# Shaping an antibody against a carboxymuconolactone decarboxylase family protein

Our target is a carboxymuconolactone decarboxylase family protein from Hyphomicrobiales (residues unprefixed): MSDADDRQARGRRTLSEYHGRPGEEVIERLGRISPDFARQLVDYCFGDVYCRPGLDRRSRQVATIAALAALGNAEGQLKWHVRGGLNIGLSREEIVEILMQMAIYGGFPAAVRALIAAQEVFDEIDIGGEEAARQDDA

Our starting antibody Fv (heavy chain H:, light chain L:, each numbered sequentially): VH: QVQLQQSGPELVKPGASVKISCKASGYDFTSRAISWVKQRPGEGPEWIGRIHPRKGKTSSTGKFKDKATLTADKSSNTAYIHLSSLTSEDSAVYFCARPHDVGALKYWGQGTTLTVSS VL: DIQMTQSPASLSASVGEAVTITCRLSENVDFGLAWYQQKQGKSPQLLVYRASLATEGVPSRFSGSGSGTQFSLKINSLQPEDFGTYYCQHYYKSPLTFGGGTKLEIK

The two are predicted to dock like this:
């Protein structure tokens, strides 16, 4: 009861800090499909895992970007989390270094796709600012 | 190492035009937009607009739409602002600035003082 | 255009004191807000972006907070070099706008 309310509030706050209004819009879209799944996603990912003290936010975002790049099939989520990385203080240089490293583990095709996707995020920010970046789908 | 070097002061008559330059060094000129900011004496800064050198795309505050034209020359790594039909209201310091990793303006030119007097 | 109201317009404080400057906006900008310091005759210098992230080299006594339409910049343990004018600025959408400024004098 109190714990469940704290978890949800923490998850919504964390989601907002990483992704802002675009992140909230994705959760709203998922909520129209399944309110339970949308709540579980926010609670588990942003309320629980991302808030555990054993790894700081920067390191978690590095791991997330690396995992999505190496998977090679989650470009939408990758772009979302590249944006999230910038929002919590990762540099563009750091993001590029992460993605280049994934050529070792995900192969050059995955790394090339990831680098191009990151460039698209950077261009969106440079041309349209924070609002234009909201056009990315999760 | 990132540097934005602006052209020198301008003294011009009302009705004339002026072109202020901003030469970039220490980074890939095409990798970031360049913003222009106006600051009248005793007032806060006012954003004029920006240009992305790679694609030539611009955006600007509506009040500057017919006053300021932004261009960029990739071969010389230089951005320009062209101000037309000058009046005393255009007397100000003009800055060029480049964003950080997000849209906040991290790197600034030294400013160019424009004086419009009759 | 997003209107920005900065307060106070001016203030004086002694070395070692803490001050807080606030910025209120007419529209929600999420975390798309920056704080600048400007010395007389110089270009603005970025202190804080994304509402709370300090720029490289900015002393830890500077801290930003807030989101949406209400933001603050706090300067703890003021130093003589902190005098100048402070501006908030959103970069959420075009056009970008600045606050009216807060002139800080150190006694």
């Amino acid at each position: 009861m109190s714990d469940a309310d704290d978890r949800q509030a923490r998850g919504r706050r964390t989601l907002s800090e990483y992704h802002g209004r675009p992140g909230e819009e994705v959760i709203e879209r998922l909520g129209r499909i399944s309110p339970d799944f949308a709540r579980q996603l926010v609670d588990y990912c942003f309320g629980d895992v991302y808030c555990r003290p054993g790894l700081d936010r920067r390191s978690r975002q590095v791991a997330t970007i690396a995992a999505l790049a190496a998977l090679g099939n989650a470009e939408g989520q990758l772009k979302w989390h590249v944006r999230g990385g910038l929002n919590i203080g990762l540099s563009r240089e750091e993001i590029v270094e992460i993605l280049m490293q994934m050529a070792i583990y995900g192969g050059f095709p995955a790394a090339v796709r990831a680098l191009i996707a990151a460039q698209e995020v950077f261009d969106e920010i440079d041309i349209g600012g924070e609002e234009a970046a909201r056009q990315d789908d999760a | 190492q990132v540097q934005l070097q602006q052209s020198g002061p301008e003294l011009v008559k009302p009705g004339a035009s002026v072109k202020i330059s901003c030469k970039a060094s220490g980074y890939d000129f095409t990798s970031r937009a360049i913003s222009w900011v106006k600051q009248r004496p005793g007032e806060g800064p006012e954003w004029i607009g920006r240009i992305h050198p790679r694609k030539g795309k611009t955006s600007s505050t509506g009040k500057f739409k017919d006053k300021a034209t932004l261009t960029a020359d990739k071969s010389s790594n230089t951005a320009y602002i062209h101000l037309s039909s000058l009046t005393s209201e255009d007397s100000a310091v003009y800055f060029c600035a480049r964003p950080h990793d997000v849209g906040a303006l991290k790197y600034w030119g030294q400013g160019t003082t424009l004086t419009v007097s009759s | 255009d997003i209107q920005m109201t900065q307060s106070p317009a001016s203030l004086s404080a002694s070395v070692g004191e803490a001050v807080t400057i606030t910025c209120r906006l007419s529209e929600n900008v999420d975390f798309g807000l920056a704080w600048y310091q400007q010395k007389q005759g110089k270009s603005p210098q970025l202190l804080v972006y994304r509402a709370s992230l300090a720029t490289e080299g900015v002393p830890s006594r500077f801290s930003g907070s807030g989101s949406g339409t209400q933001f603050s910049l706090k300067i703890n343990s003021l130093q003589p070099e902190d005098f100048g004018t402070y501006y908030c600025q959103h970069y959420y959408k075009s056009p970008l706008t600045f606050g009216g400024g807060t002139k800080l004098e150190i006694k």

Nothing here is measured at the bench; structures and binding effects alike are computed predictions.

## Mutant 1

We begin with R to K at position L:50 and L to F at L:53. The arginine hydrogen-bonds to the backbones of target E17 and N87 and salt-bridges E130; the leucine rests against I88. Predicted affinity falls. L:F53 adds G89, but L:K50 holds only N87. Lysine probably cannot bridge as many partners as arginine's broad guanidinium group.

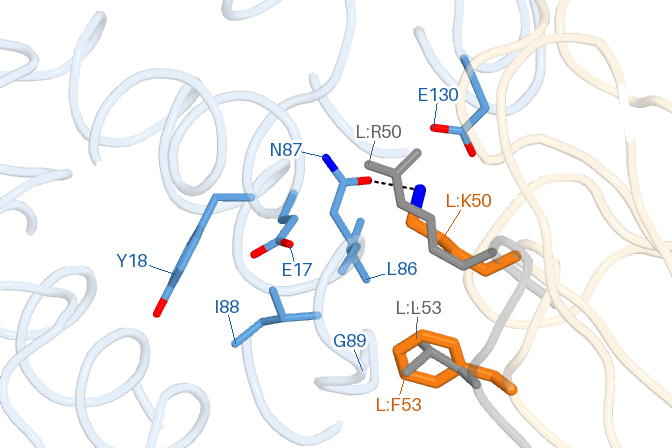
Substitutions at L:50 and L:53 near E17, N87, I88 and E130, with old side chains gray, new ones orange and target residues blue. The close-ups each come from a single predicted structure, whose polar contacts are dashed; the discussion ignores those that don't recur across predictions.

## Mutant 2

Next come N to R at L:28, which has no lasting contact, and G to V at L:32, which grazes E130. Predicted affinity holds about level, so we keep the starting design. L:V32 meets E130 while L:Y92 loses its packing there, perhaps an even trade.

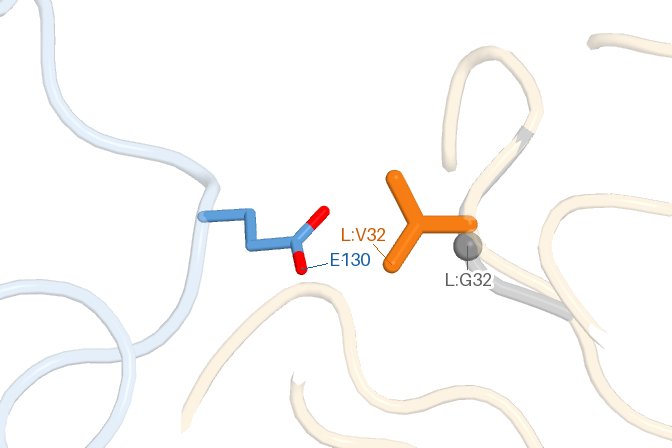
G to V at L:32, beside E130.

## Mutant 3

Now take H to M at H:52, N to E at L:28, F to N at L:31 and G to K at L:32. The histidine lies against D126 and I127, the phenylalanine against S16 and E17. Down goes predicted affinity. Methionine keeps the histidine's partners, but L:N31 disengages. L:K32 reaches E130 and may displace L:R50, whose salt bridge disappears.

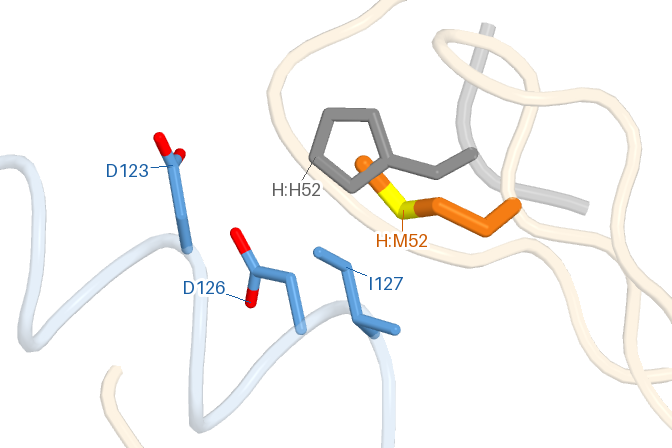
H to M at H:52, with D123, D126 and I127.

## Mutant 4

Here we combine K to N at H:55, N to F at L:28, F to Y at L:31 and Y to L at L:92. The lysine brushes I127; the tyrosine lies along E130 and E131 and hydrogen-bonds to R134. Predicted affinity falls. L:F28 finds R21 and L:Y31 preserves the ring's contacts, but leucine cannot hydrogen-bond to R134, a plausible cost.

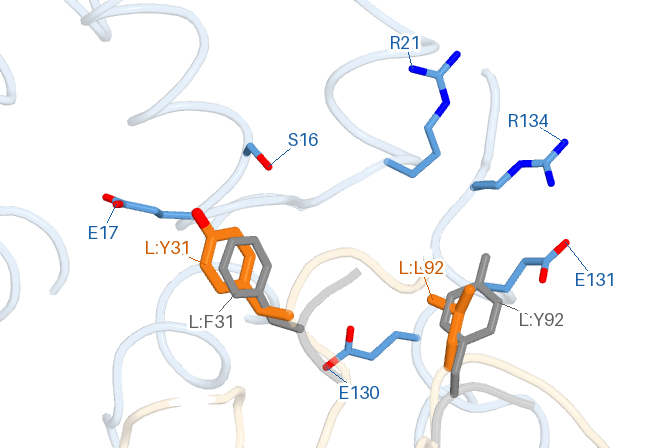
Substitutions at L:92 and L:31, with S16, E17, E130, E131 and R134.

## Mutant 5

We try R to L at H:50, N to Y at L:28, F to S at L:31 and Y to H at L:92. That arginine hydrogen-bonds to I127's backbone. The result is lower predicted affinity. L:H92 bonds to E130 but misses R134, L:S31 leaves the helix at S16 and E17, and H:L50 merely leans on I127. These losses may add up.

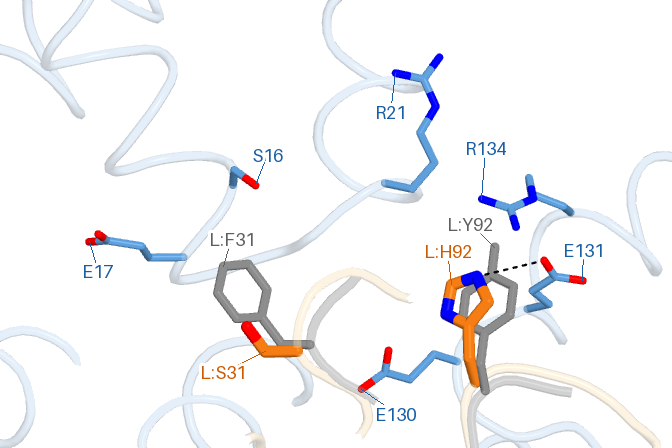
Substitutions at L:92 and L:31, near S16, E17, E130, E131 and R134.

## Mutant 6

Consider P to L at H:53, which lacks a steady partner, and D to N at H:101, which nestles against S91 and R92 and hydrogen-bonds with R92. Predicted affinity rises, and this becomes the current lead. Asparagine preserves those hydrogen bonds, while H:R32 gains a salt bridge to E93. Removing negative charge near E93 may help, although H:L53 could contribute indirectly.

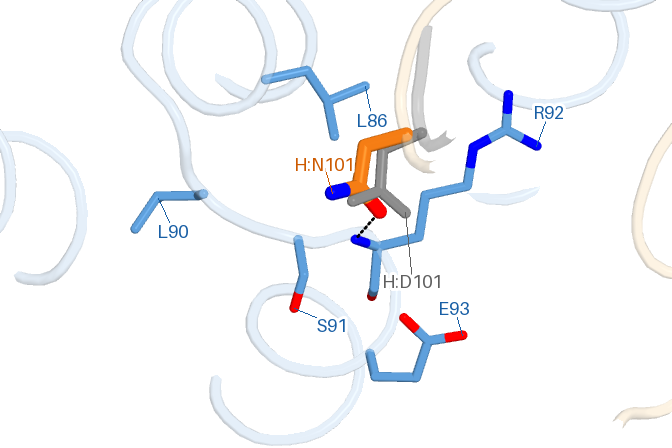
D to N at H:101, beside S91, R92 and E93.

## Mutant 7

On that lead we make R to L at H:50 and R to I at H:54. The first arginine now bonds to the D126 and I127 backbones; the second touches Q119 and salt-bridges D123. Predicted affinity falls steeply. H:L50 retains only I127 packing, and H:I54 contacts nothing steadily. Losing the charge pair on this acidic helix probably matters.

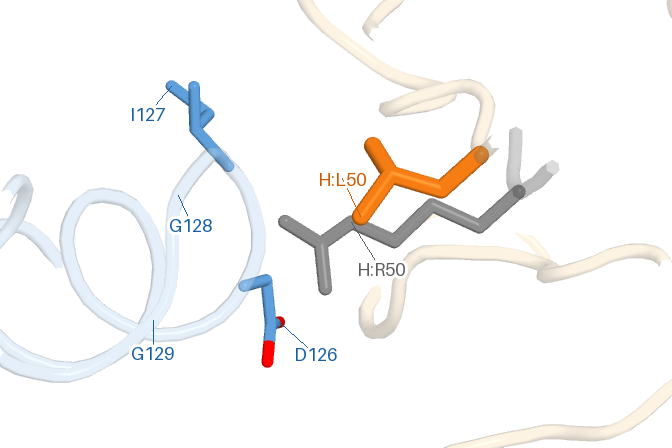
R to L at H:50, with target residues D126 through G129.

## Mutant 8

Turning to the light chain, we make F to Y at L:31, R to P at L:50, Y to Q at L:91 and S to R at L:94. The first three touch S16, E17, N87 and E130 between them; the serine has no regular partner. There is a large fall in predicted affinity, and no reliable complex emerges. We can only suspect proline, which lacks arginine's charge and constrains the loop.

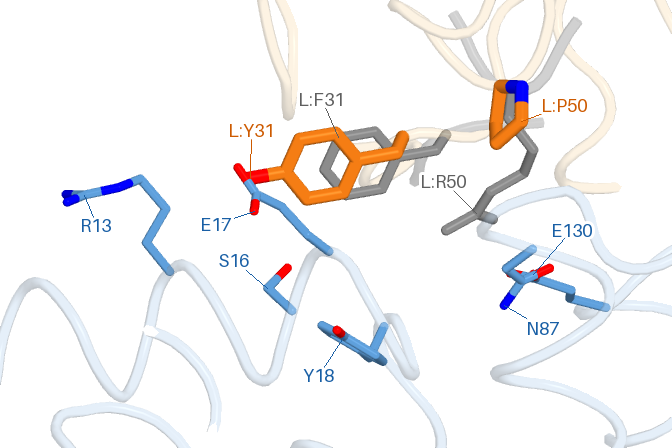
Substitutions at L:31 and L:50, with S16, E17, N87 and E130.

## Mutant 9

Now we have A to N at H:33, H to A at H:52 and F to K at L:31. The alanine touches D126, the histidine D123, D126 and I127, and the phenylalanine S16 and E17. Predicted affinity hardly moves, and the current lead stays. H:N33 gains a hydrogen bond to D126's backbone, possibly offsetting the sparser contacts of H:A52 and L:K31. Neither ring appears indispensable.

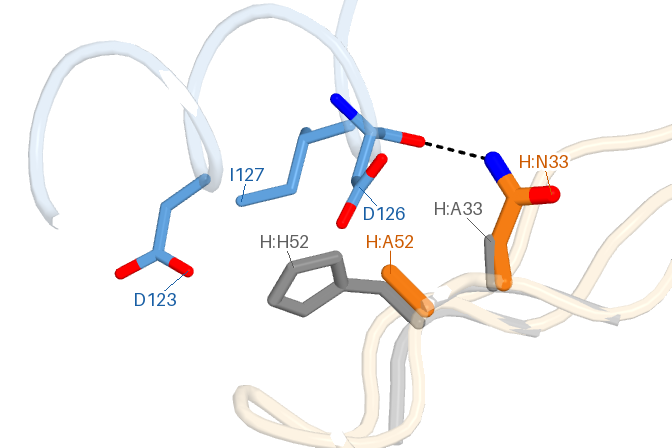
Substitutions at H:52 and H:33, with D123, D126 and I127.

## Mutant 10

We pair N to L at H:101 with R to N at L:50, residues that hold S91 and R92, and E17, N87 and E130, respectively. Predicted affinity falls sharply, with the binding position left uncertain. Leucine's side chain cannot hydrogen-bond, and asparagine is short and uncharged, so either substitution could be responsible.

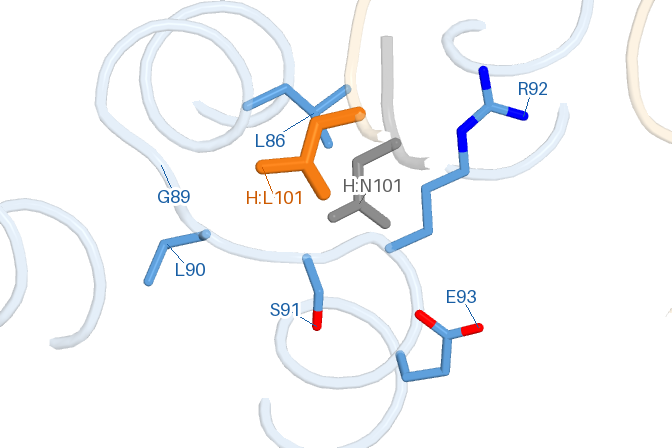
N to L at H:101, near S91, R92 and E93.

## Mutant 11

Next are R to F at H:50, Y to W at L:91 and L to W at L:96. The arginine bonds to the D126 and I127 backbones, the tyrosine touches E130, and the leucine makes no lasting contact. Up goes predicted affinity, and we carry all three forward. H:F50 meets I127, L:W91 forms a backbone hydrogen bond with E130, and L:W96 covers I127 through G129. Broad rings plausibly suit this isoleucine and its neighbouring glycines.

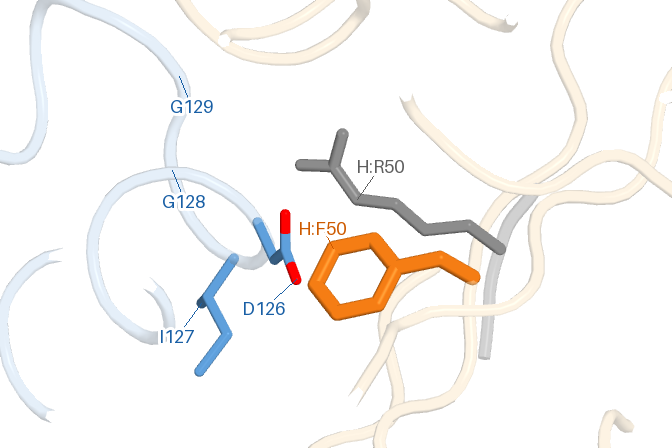
R to F at H:50, beside D126 through G129.

## Mutant 12

We then make S to G at H:31, V to K at H:102, L to H at L:53 and W to K at L:91. The serine skims D123 and D126, the valine touches L86 and I125, the leucine I88, and the tryptophan bonds to E130's backbone. Predicted affinity falls a long way. Despite new hydrogen bonds to N87, H:K102 leaves I125 and approaches positive R83, and L:R50 loses its salt bridge. Charge seems poorly suited to the valine's hydrophobic niche.

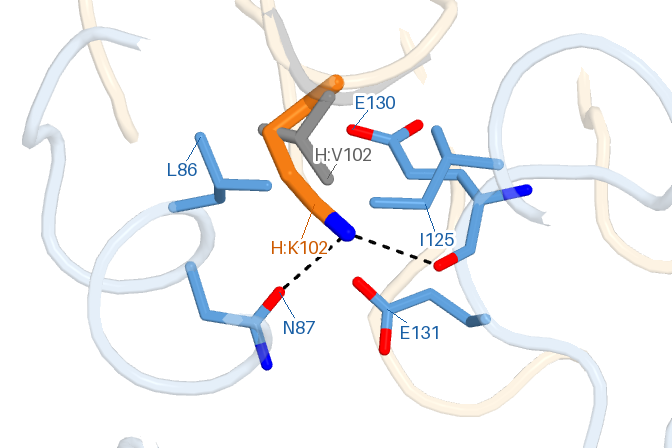
V to K at H:102, with L86, N87, I125 and E130.

## Mutant 13

Take F to R at H:50, which touches I127, W to Y at L:91, which bonds to E130, and A to E at H:104, which has no steady partner. Predicted affinity falls. The restored arginine regains its hydrogen bonds, but H:R32 swaps D126 for E93, and H:K55 lets go of D123 and I127. The replaced rings may fit better, though the added glutamate clouds the comparison.

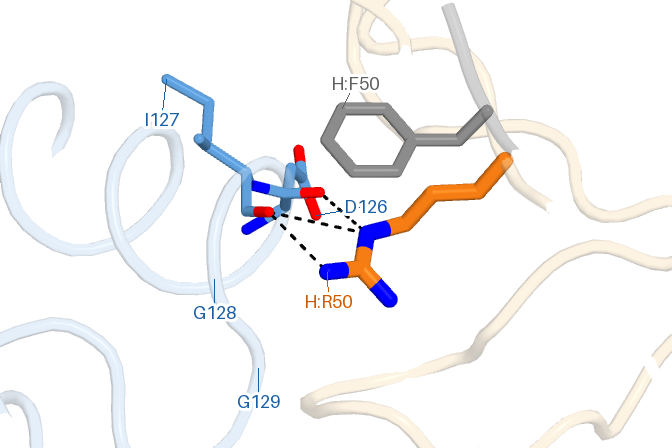
F to R at H:50, near D126 through G129.

## Mutant 14

Here are D to T at H:28, A to S at H:33, A to G at H:104 and T to S at L:55. Only H:A33 reaches the target, grazing D126. Predicted affinity rises, making this the current lead. The new residues add no direct contacts, though L:N28 now meets R21, L:F31 shifts from E17 to G20, and L:L53 reaches G89. The contacts offer no clear explanation.

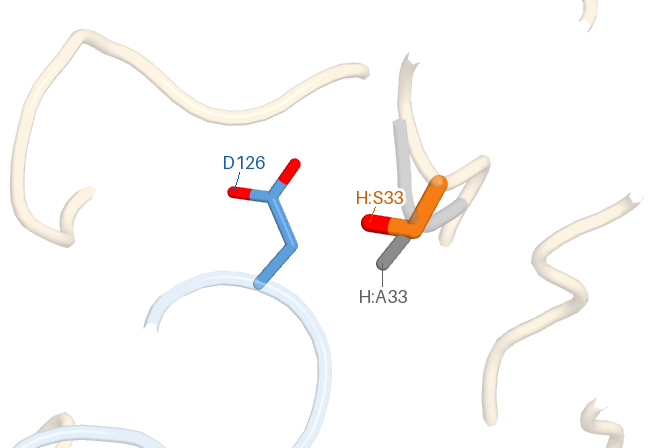
A to S at H:33, beside D126.

## Mutant 15

We try G to R at H:103, D to Y at L:30, R to Q at L:50 and Y to R at L:92. The glycine brushes I125, the aspartate holds G20 and R21, the arginine N87 and E130, and the tyrosine E130, E131 and R134. We see a steep fall in predicted affinity and no dependable structure. Several polar anchors probably disappear together.

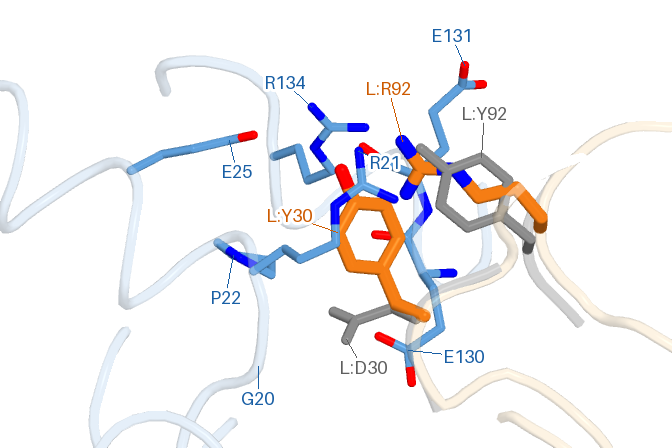
Substitutions at L:30 and L:92, overlaid on the current lead's pose, with G20, R21, E130, E131 and R134.

## Mutant 16

Now consider K to E at H:55, which lies against D123 and I127, and V to E at H:102, against L86 and I125. Predicted affinity falls heavily, and the model cannot settle on a placement. One glutamate may repel D123 while the other puts charge against hydrophobic side chains.

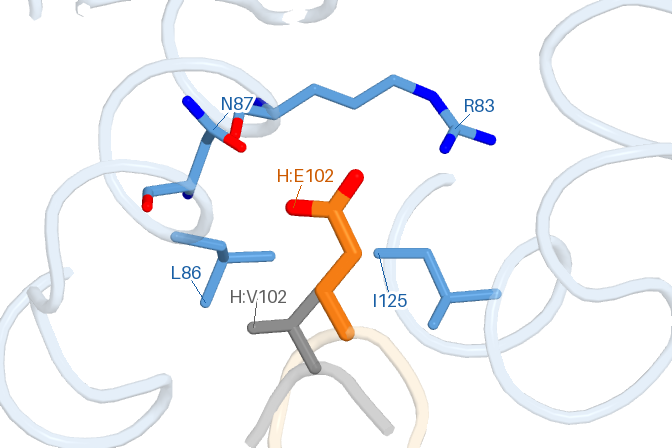
V to E at H:102, with R83, L86, N87 and I125.

## What the predictions favor

Our best design is mutant 14, which includes the substitutions of mutants 6 and 11 and has far higher predicted affinity than the start: VH: QVQLQQSGPELVKPGASVKISCKASGYTFTSRSISWVKQRPGEGPEWIGFIHLRKGKTSSTGKFKDKATLTADKSSNTAYIHLSSLTSEDSAVYFCARPHNVGGLKYWGQGTTLTVSS VL: DIQMTQSPASLSASVGEAVTITCRLSENVDFGLAWYQQKQGKSPQLLVYRASLASEGVPSRFSGSGSGTQFSLKINSLQPEDFGTYYCQHWYKSPWTFGGGTKLEIK

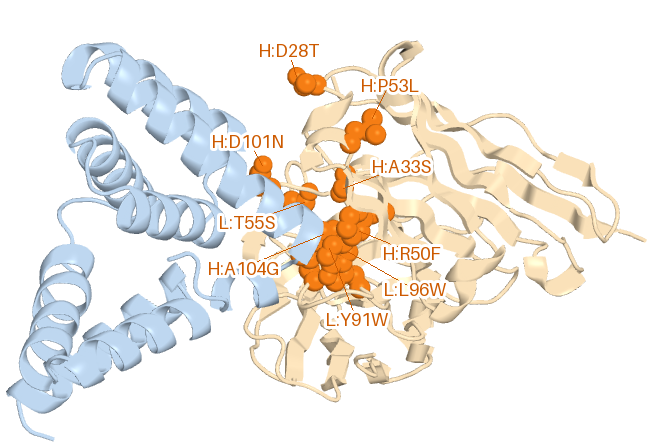
The final complex, target pale blue and antibody pale orange, with side chains that differ from the start as orange spheres.

Most substitutions come in groups, so individual preferences remain inferences. The predictions favor arginine at L:50 for N87 and E130, and at H:54 for D123. They favor aromatic rings at H:50, L:91 and L:96 around I127 through E130, and tyrosine at L:92 to reach R134. H:101 appears to suit a neutral amide beside S91 and R92, and H:102 a compact hydrophobic side chain against L86 and I125. H:52 and L:31 look more forgiving.

What should we avoid? On these predictions, charge at H:102, an acid at H:55 near D123, and removing the arginines at L:50 and H:54.